Designing a minibinder for a cyanobacterial glutathione S-transferase

The target is a glutathione S-transferase family protein from Cyanophyceae.

Target sequence: MLKFYYHPLSPLSRRVWLTLLEKQIPFETQEINLMGEQFQPEFLALNPFHHVPVIEDGDVRLIESFAIMDYLDAAYPAVKMTPSRPVALGQMRTIQMIVANELVPTIVAAVRAEGDFTQANARFDQMRIALKFLGEQLADRPFMTGETFTLADIVAGAAVPLFQRLGVALGEYGSLEAWQQRLSDRPTWQATHPQDADFERWQRYVKTMVKRQLKN

Starting binder, the first template: SSYDERNDKLLLRFLDKMDKEVNKYVKELSKDGKLSDEEIREKAMRLFLANDSEDVFDAVVAGVDDPELVKEFRKQLQLLFLFFFRFLFN

In silico complex, binder last:
């Protein structure tokens, strides 16, 4: 049985969790206590970089959410989520990397904005450019690379709702809001959705921690 | 709500105790002279979580007679540290 090491509130774990559920792969879970278990020898033997997610699938052990998703799609081909055409494959990878490298890194600034993105801020500009890019890639299509659901929809669909919940108006970015709503209606998104109270408390904690870090 | 106010008070108590322990590691790591300030802060936080975080947690929640509040506080600290190491130092 595939073993999935995760935390239920981890957005990067959610990428792998959604992939497992959408592909209907049987798996067992191991929740990691992120108050220090990630730094103990036992977990460092699984991932020396101390992050969730991690999988074990028989003798295969993998770290890094994108690498894990690619492995799962290749090893479990009954539900294929990677296009075979070179252009579509390139587009899928581009969207994944823009989410990881350009959108997600703006999350702390978005928390600190408290719903007000009107002030001059380079991180707000970066966030808007990334969301505009995603909206343009989506265009009027049902999914990020066209007519089929791919790993790009999982990666973007796990990230974009976080920004919406922080007060970003997705209606400004073409069809992005409608696409996000379609994904959130899927049973897999519903099963992995963090509760509103958990998200609101997280926002308070992040703001408190960032404020203290800046003082130091 | 009073639940959220109590949770916030526990967080502030935890962060105060955490800062004390982390600063001890910062002082020790600074003696080497080969580490950048960013490397020192990251290593100090790792040492705190590896060695002290559960003891600090237990001290902060000592005498709290609300198991659901304690459970929620632990959950939120875990999420906080996930974002600390994944997003706040990068």
């Amino acid at each position: 049985m595939l073993k999935f090491y995760y935390h239920p509130l981890s957005p990067l774990s959610r990428r792998v969790w959604l992939t497992l559920l959408e592909k209907q792969i049987p798996f067992e879970t191991q929740e990691i206590n992120l108050m220090g278990e990630q730094f103990q020898p036992e977990f460092l033997a699984l991932n020396p970089f101390h992050h969730v997610p991690v999988i074990e699938d028989g003798d295969v052990r993998l770290i890094e959410s994108f690498a894990i998703m690619d492995y799962l799609d290749a090893a479990y081909p009954a539900v294929k989520m990677t296009p075979s055409r070179p252009v579509a494959l390139g587009q899928m990878r581009t969207i994944q990397m823009i989410v990881a490298n350009e959108l997600v890194p703006t999350i702390v600034a978005a928390v600190r904005a408290e719903g007000d993105f009107t002030q001059a801020n380079a991180r707000f500009d970066q966030m808007r450019i990334a969301l505009k890019f995603l909206g343009e890639q989506l265009a009027d299509r049902p999914f990020m690379t066209g007519e089929t659901f791919t790993l790009a929809d999982i990666v973007a669909g796990a990230a974009v709702p976080l920004f919406q919940r922080l007060g970003v108006a997705l209606g400004e970015y073409g069809s992005l809001e409608a696409w996000q709503q379609r994904l959130s209606d899927r049973p897999t998104w519903q099963a992995t959705h963090p509760q509103d109270a958990d998200f609101e408390r997280w926002q308070r904690y992040v703001k408190t921690m960032v404020k203290r870090q800046l003082k130091n | 709500s009073s639940y959220d106010e109590r949770n916030d008070k526990l967080l502030l108590r935890f962060l105060d105790k955490m800062d004390k322990e982390v600063n001890k590691y910062v002082k020790e790591l600074s003696k080497d002279g080969k580490l950048s300030d960013e490397e020192i802060r990251e290593k100090a936080m790792r040492l705190f979580l590896a060695n002290d975080s559960e003891d600090v947690f237990d001290a902060v929640v000592a005498g709290v007679d609300d198991p659901e509040l304690v459970k929620e506080f632990r959950k939120q600290l875990q999420l906080l540290f996930l974002f600390f190491f994944r997003f706040l130092f990068n």

Every structure and binding outcome here comes from computation, and none has been measured.

What happens with Q78K and R86K, both in the binder's third helix? The pair is predicted to destabilize the complex severely. Binder Gln78 hydrogen-bonds to the backbone of target Leu34 and rests against His7, Asn33, Leu34 and Met35, while lysine keeps only the Asn33 and Met35 contacts. Binder Lys86 still lies against target Leu12 and His51 but lacks arginine's hydrogen bond to His51. Either lost bond could matter.

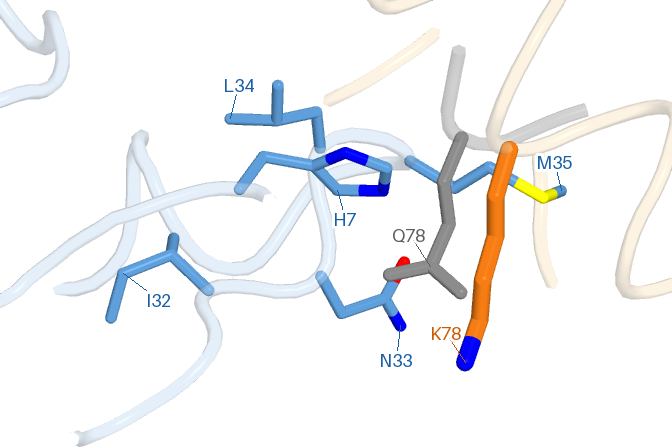
Q78K beside target His7, Asn33, Leu34 and Met35, with the old side chain in gray, the new one in orange and target residues in blue. In every panel, a dashed line is a polar contact in that particular model; the text counts only contacts that most of the models share.

How does the template take D4S in helix 1 with L77R in helix 3? Predicted stability falls sharply, and the binder can no longer be placed reliably. In the template, Asp4 forms salt bridges with target Arg201 and Arg204, and Leu77 leans on target Met35. Losing a complementary charge and putting a charge against methionine are both plausible causes.

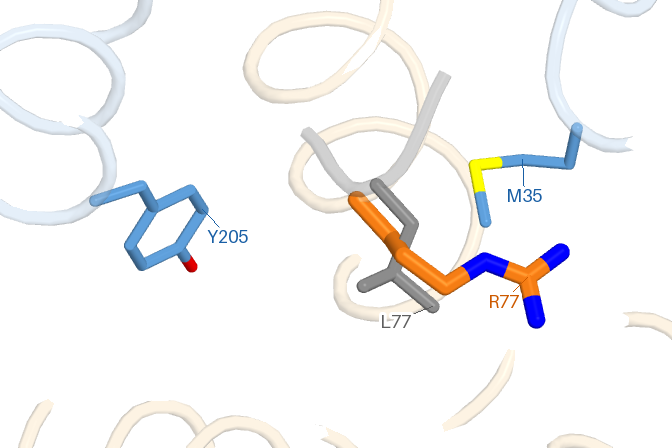
L77R with target Met35 and Tyr205.

What about L12V in helix 1 and E54Q in helix 2? This variant is predicted to destabilize the complex. Binder residue 12 only grazes the target as either leucine or valine. Binder Glu54, however, hydrogen-bonds to target Asn33, which glutamine hardly reaches, so the carboxylate may be the better partner.

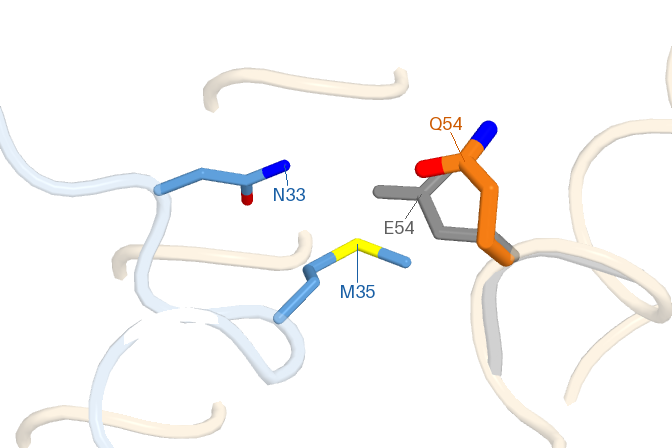
E54Q with target Asn33 and Met35.

What do D16E and F81I do? Together they make for a less stable predicted complex. Binder Asp16 has a salt bridge with target Arg212 that the longer glutamate loses, despite carrying the same charge. Binder Ile81 keeps phenylalanine's contact with target Met35 and adds Leu34, but more neighbors need not mean a better fit.

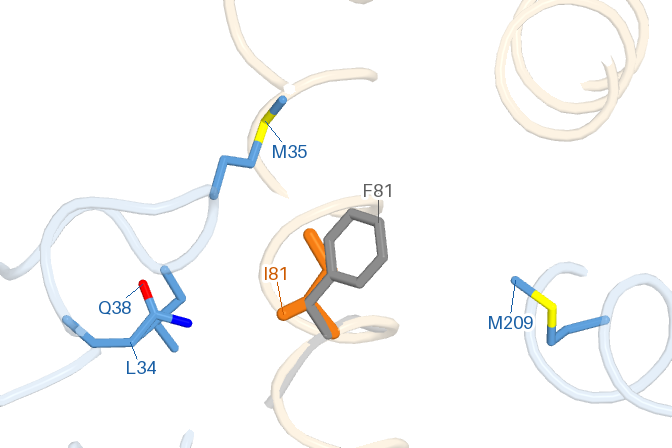
F81I with target Leu34, Met35 and Gln38.

How do F57Y in helix 2 and F89K in the binder's tail fare? Predicted stability is essentially unchanged, and the template stays. Binder Tyr57 sits against target Met35 as phenylalanine does, although binder Phe14 loses touch with that methionine. Binder Phe89 only brushes target Gln213, and lysine finds no lasting partner, so little seems to be at stake there.

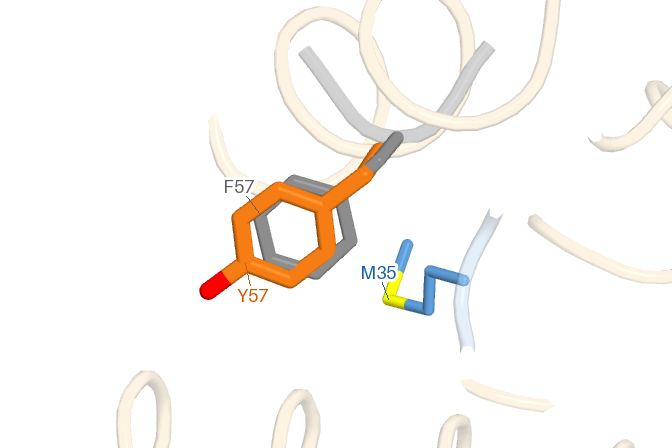
F57Y with target Met35.

What comes of Q76R and F81S? They are predicted to destabilize the complex. Binder Gln76 hydrogen-bonds to the target backbone at Asp198 and Trp202. Arginine trades this for a salt bridge with Asp198 but brings its charge close to target Arg201. Binder Ser81 swaps packing on target Met35 for hydrogen bonds to Gln38 and the Leu34 backbone. The new polar contacts apparently do not repay what is lost.

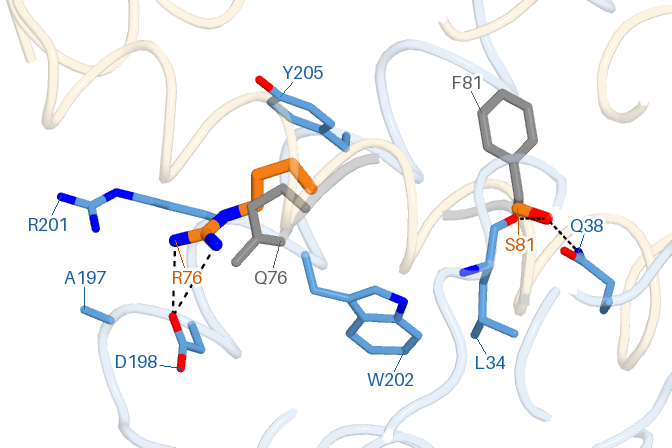
Q76R and F81S with target Leu34, Gln38, Asp198, Arg201, Trp202 and Tyr205.

And L12M with L77F? The model predicts a strongly destabilized complex. Binder Met12 remains peripheral, and Phe77 meets target Met35 as leucine does. Elsewhere some contacts form, while binder Glu72 and Phe85 stop packing against target Arg201 and His50, respectively. The contacts do not explain so large a drop, though the ring may be too bulky for position 77.

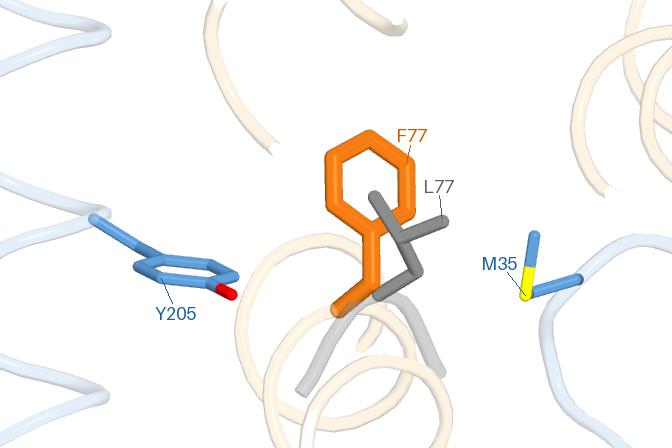
L77F with target Met35 and Tyr205.

What is the effect of F57V with L80R? The complex is predicted to be far less stable, with no dependable binding arrangement. Binder Leu80 normally nestles among target Tyr205, Val206 and Met209, a hydrophobic patch likely to suit arginine poorly. Valine at binder position 57 also removes a ring from target Met35, so the blame cannot be assigned.

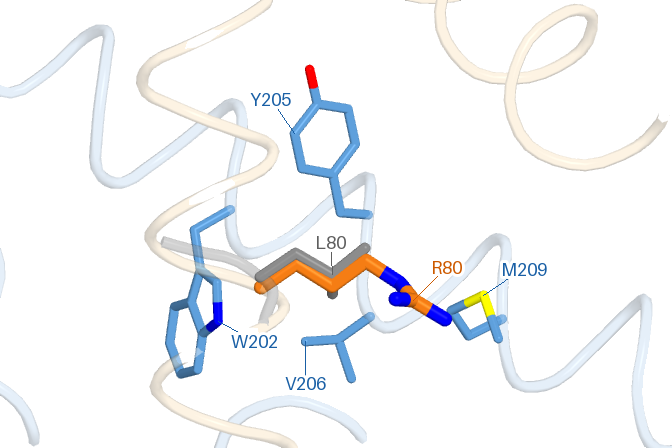
L80R with target Trp202, Tyr205, Val206 and Met209.

What follows from F73L and Q76G, a turn apart in helix 3? The pair is predicted to stabilize the complex and becomes the new template. Binder Leu73 keeps the contact with target Tyr205, while Gly76 gives up glutamine's hydrogen bonds and scarcely meets the target. Binder Asn7 gains a hydrogen bond to target Arg204 and Phe83 reaches target Ile107, although binder Tyr3 and Asp4 lose interactions with Arg201. Less bulk may let the helix settle differently, but neither substitution can be credited alone.

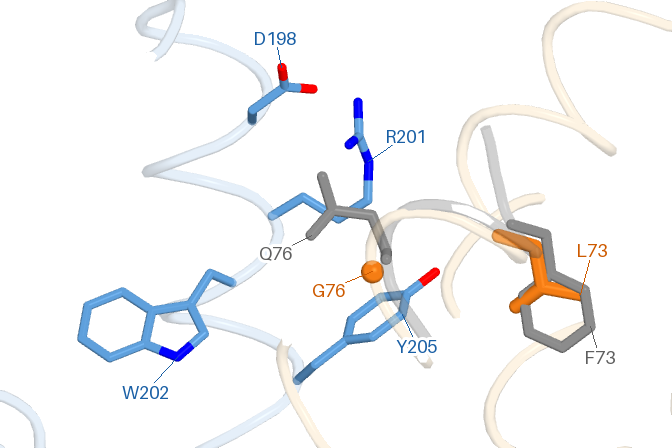
Q76G and F73L with target Asp198, Arg201, Trp202 and Tyr205.

How does this template respond to N7S and Q78W? A large destabilization is predicted. Binder Ser7 keeps a hydrogen bond to target Tyr205 but loses both the packing against it and the bond to Arg204. Binder Trp78 has glutamine's neighbors and bonds to target Asn33, yet forfeits the hydrogen bonds to His7 and the Leu34 backbone. That backbone bond also vanishes with lysine, which hints at its importance.

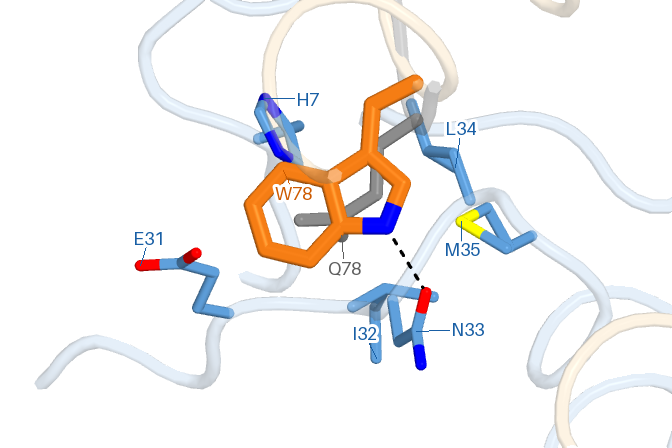
Q78W with target His7, Asn33, Leu34 and Met35.

What if F81V and F84V go in together? They are predicted to destabilize the complex. Binder residue 81 is only lightly engaged here, before or after, and Val84 still touches target Met209. Binder Phe83 loses target Ile107. Valine offers less hydrophobic surface than phenylalanine and favors helices less, and either could contribute.

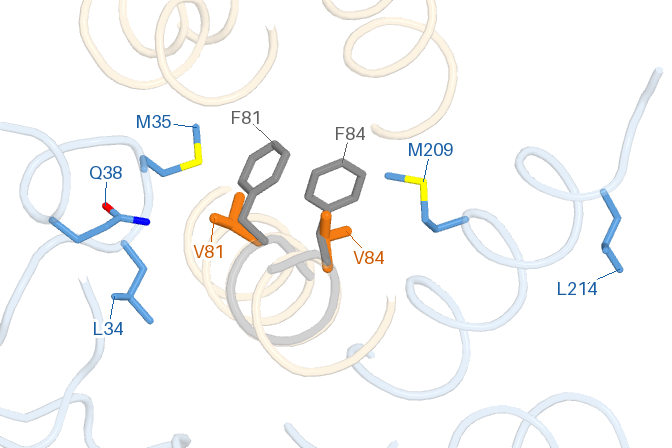
F84V and F81V with target Leu34, Met35, Gln38 and Met209.

Where do L49V in helix 2 and L79M in helix 3 lead? This variant is predicted to stabilize the complex, and both substitutions join the template. Each position keeps its target partners: Met35 and Phe39 for Val49, Leu9 and Trp202 for Met79. Around them, binder Ala50 gains packing on target Phe39, Glu54 on Met35 and Phe83 on Val108, while binder Gln78 packs less on His7 and Asn33. The benefit may come from subtly reshaping hydrophobic contacts that already exist.

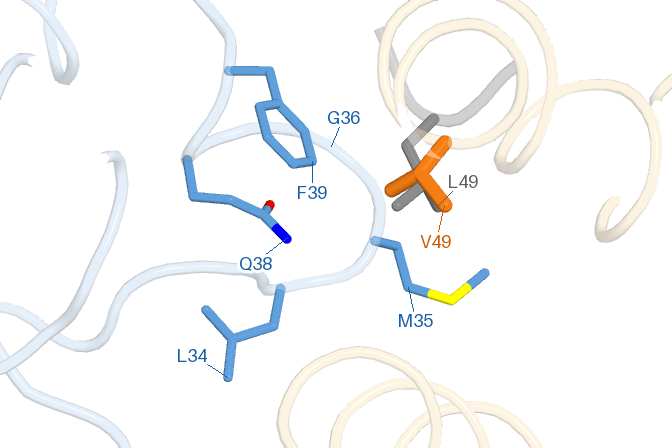
L49V with target Leu34, Met35 and Phe39.

What do R46Q and L82D bring? They leave predicted stability about where it is, and are not kept. Binder Gln46 lies against target Phe39 as arginine does. Binder Asp82 keeps target Leu34 but loses Ser10, while binder Arg86 gains a hydrogen bond to the backbone of target Val52. Position 82 may be exposed enough to accept a charge, or the new contacts may offset its cost.

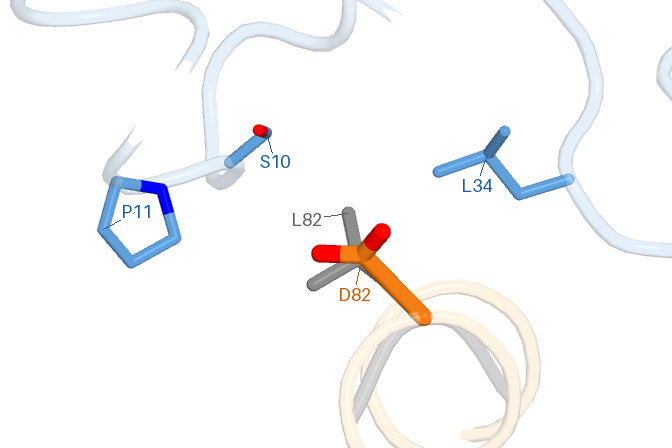
L82D with target Ser10, Pro11 and Leu34.

How about E72D with F83L? The complex is predicted to be about as stable as before, so the template stands. Binder Asp72 preserves the salt bridge to target Arg201, though it sits near the like-charged Asp198. Binder Leu83 holds target Val108 and Val206 and lets go of Trp202, suggesting that a ring is not essential there.

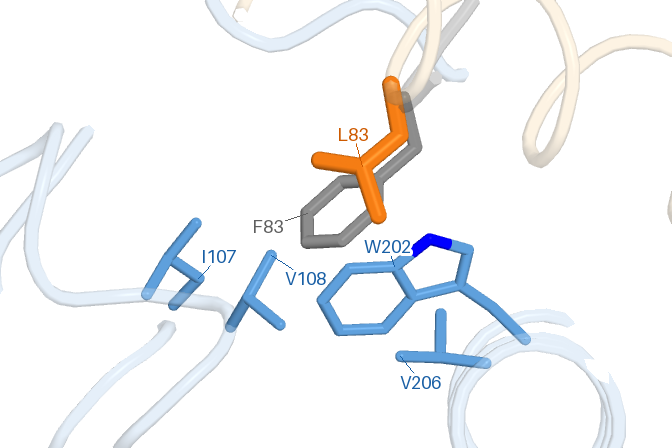
F83L with target Val108, Trp202 and Val206.

What is the result of N7Q and F81L? The prediction is a destabilized complex. Binder Gln7 keeps asparagine's contacts with target Tyr205 and adds a hydrogen bond to Arg204. Binder Leu81 still meets target Met35, although binder Glu54 no longer does. These contacts explain little, but every variant that replaces Phe81 ranks lower, always alongside another substitution.

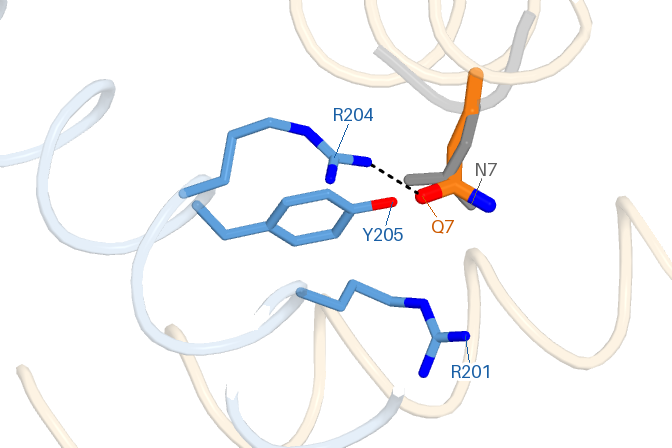
N7Q with target Arg201, Arg204 and Tyr205.

What happens when F57Y is paired with F85M? This combination is predicted to destabilize the complex. Binder Tyr57 again lies against target Met35. Binder Phe85 packs against target Phe39 and His50, whereas methionine only skims Phe39. Since F57Y appears in a neutral variant of an earlier template, losing the ring at 85 is the likelier cause.

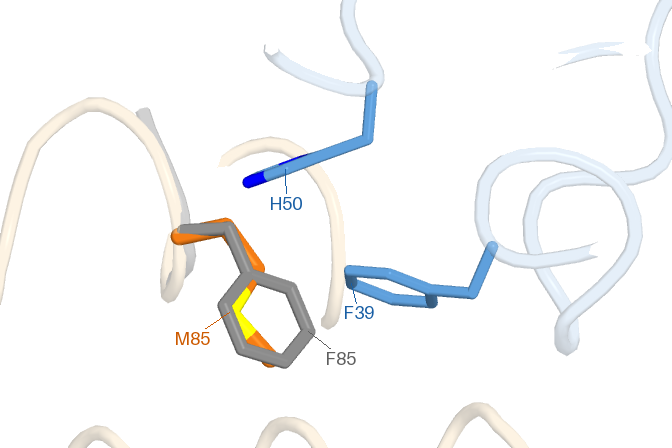
F85M with target Phe39 and His50.

How do L73V and Q78Y compare with the template? They are predicted to destabilize the complex greatly. Binder Val73 nearly loses touch with target Tyr205. Binder Tyr78 packs against target His7, Asn33, Leu34 and Met35 but lacks glutamine's hydrogen bonds to His7 and the Leu34 backbone. As with tryptophan, a ring seems a poor replacement for a well-placed amide, though the shorter side chain at 73 may share the blame.

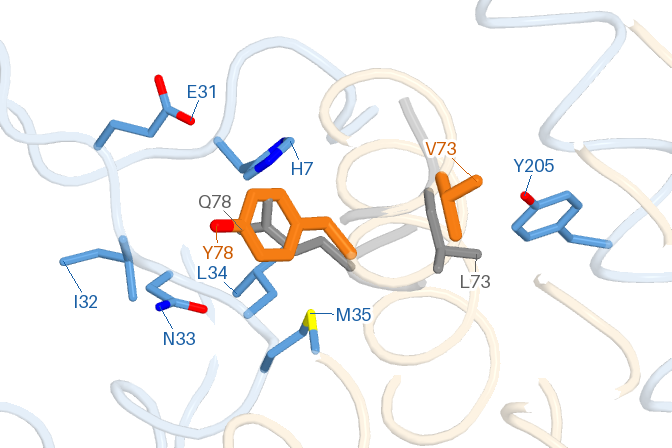
Q78Y and L73V with target His7, Asn33, Leu34, Met35 and Tyr205.

The best design carries L49V, F73L, Q76G and L79M. It is predicted to form a far more stable complex than the starting binder, with a confidently modelled interface.

Its sequence: SSYDERNDKLLLRFLDKMDKEVNKYVKELSKDGKLSDEEIREKAMRLFVANDSEDVFDAVVAGVDDPELVKELRKGLQMLFLFFFRFLFN

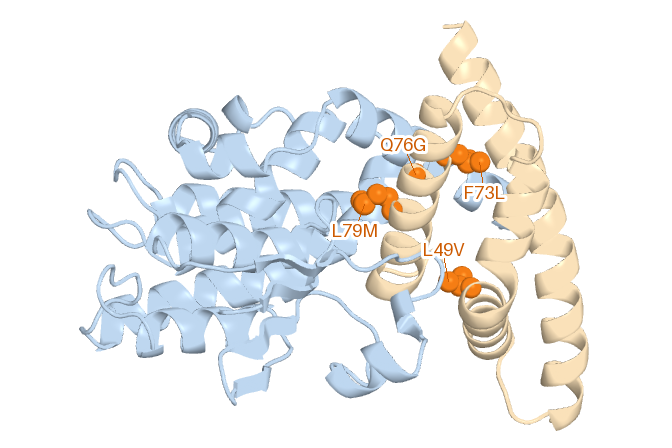
The whole final complex, with the target in pale blue, the binder in pale orange and side chains that differ from the start as orange spheres.

So what does this target want? Because the substitutions come in pairs, preferences at single positions are inferences. The predictions favor a largely hydrophobic third helix, with binder Leu73 on target Tyr205, Met79 on Leu9 and Trp202, Leu80 among Tyr205, Val206 and Met209, and Phe84 on Met209. Binder position 83 takes phenylalanine or leucine, and glycine at 76 does well alongside Leu73. Binder Val49, Leu77, Phe81 and an aromatic residue at 57 gather around target Met35, while Phe85 covers Phe39 and His50.

Among the polar contacts, the predictions most consistently favor binder Gln78, bonded to the backbone of target Leu34. They also support keeping binder Asn7 by target Tyr205, Glu54 by Asn33 and Arg86 by His51. Acidic side chains complement the target's arginines: binder Asp4 and Asp8 at Arg204, Asp16 and Asp19 at Arg212, and Glu72 at Arg201.

The predictions argue against arginine at binder positions 76, 77 and 80, a ring at 77, replacing Gln78, and trimming Phe81 or Phe85. Positions 46, 82 and 89 look more forgiving. Above all, they favor adjusting side-chain size and shape while preserving the hydrophobic packing and the hydrogen bond at Gln78.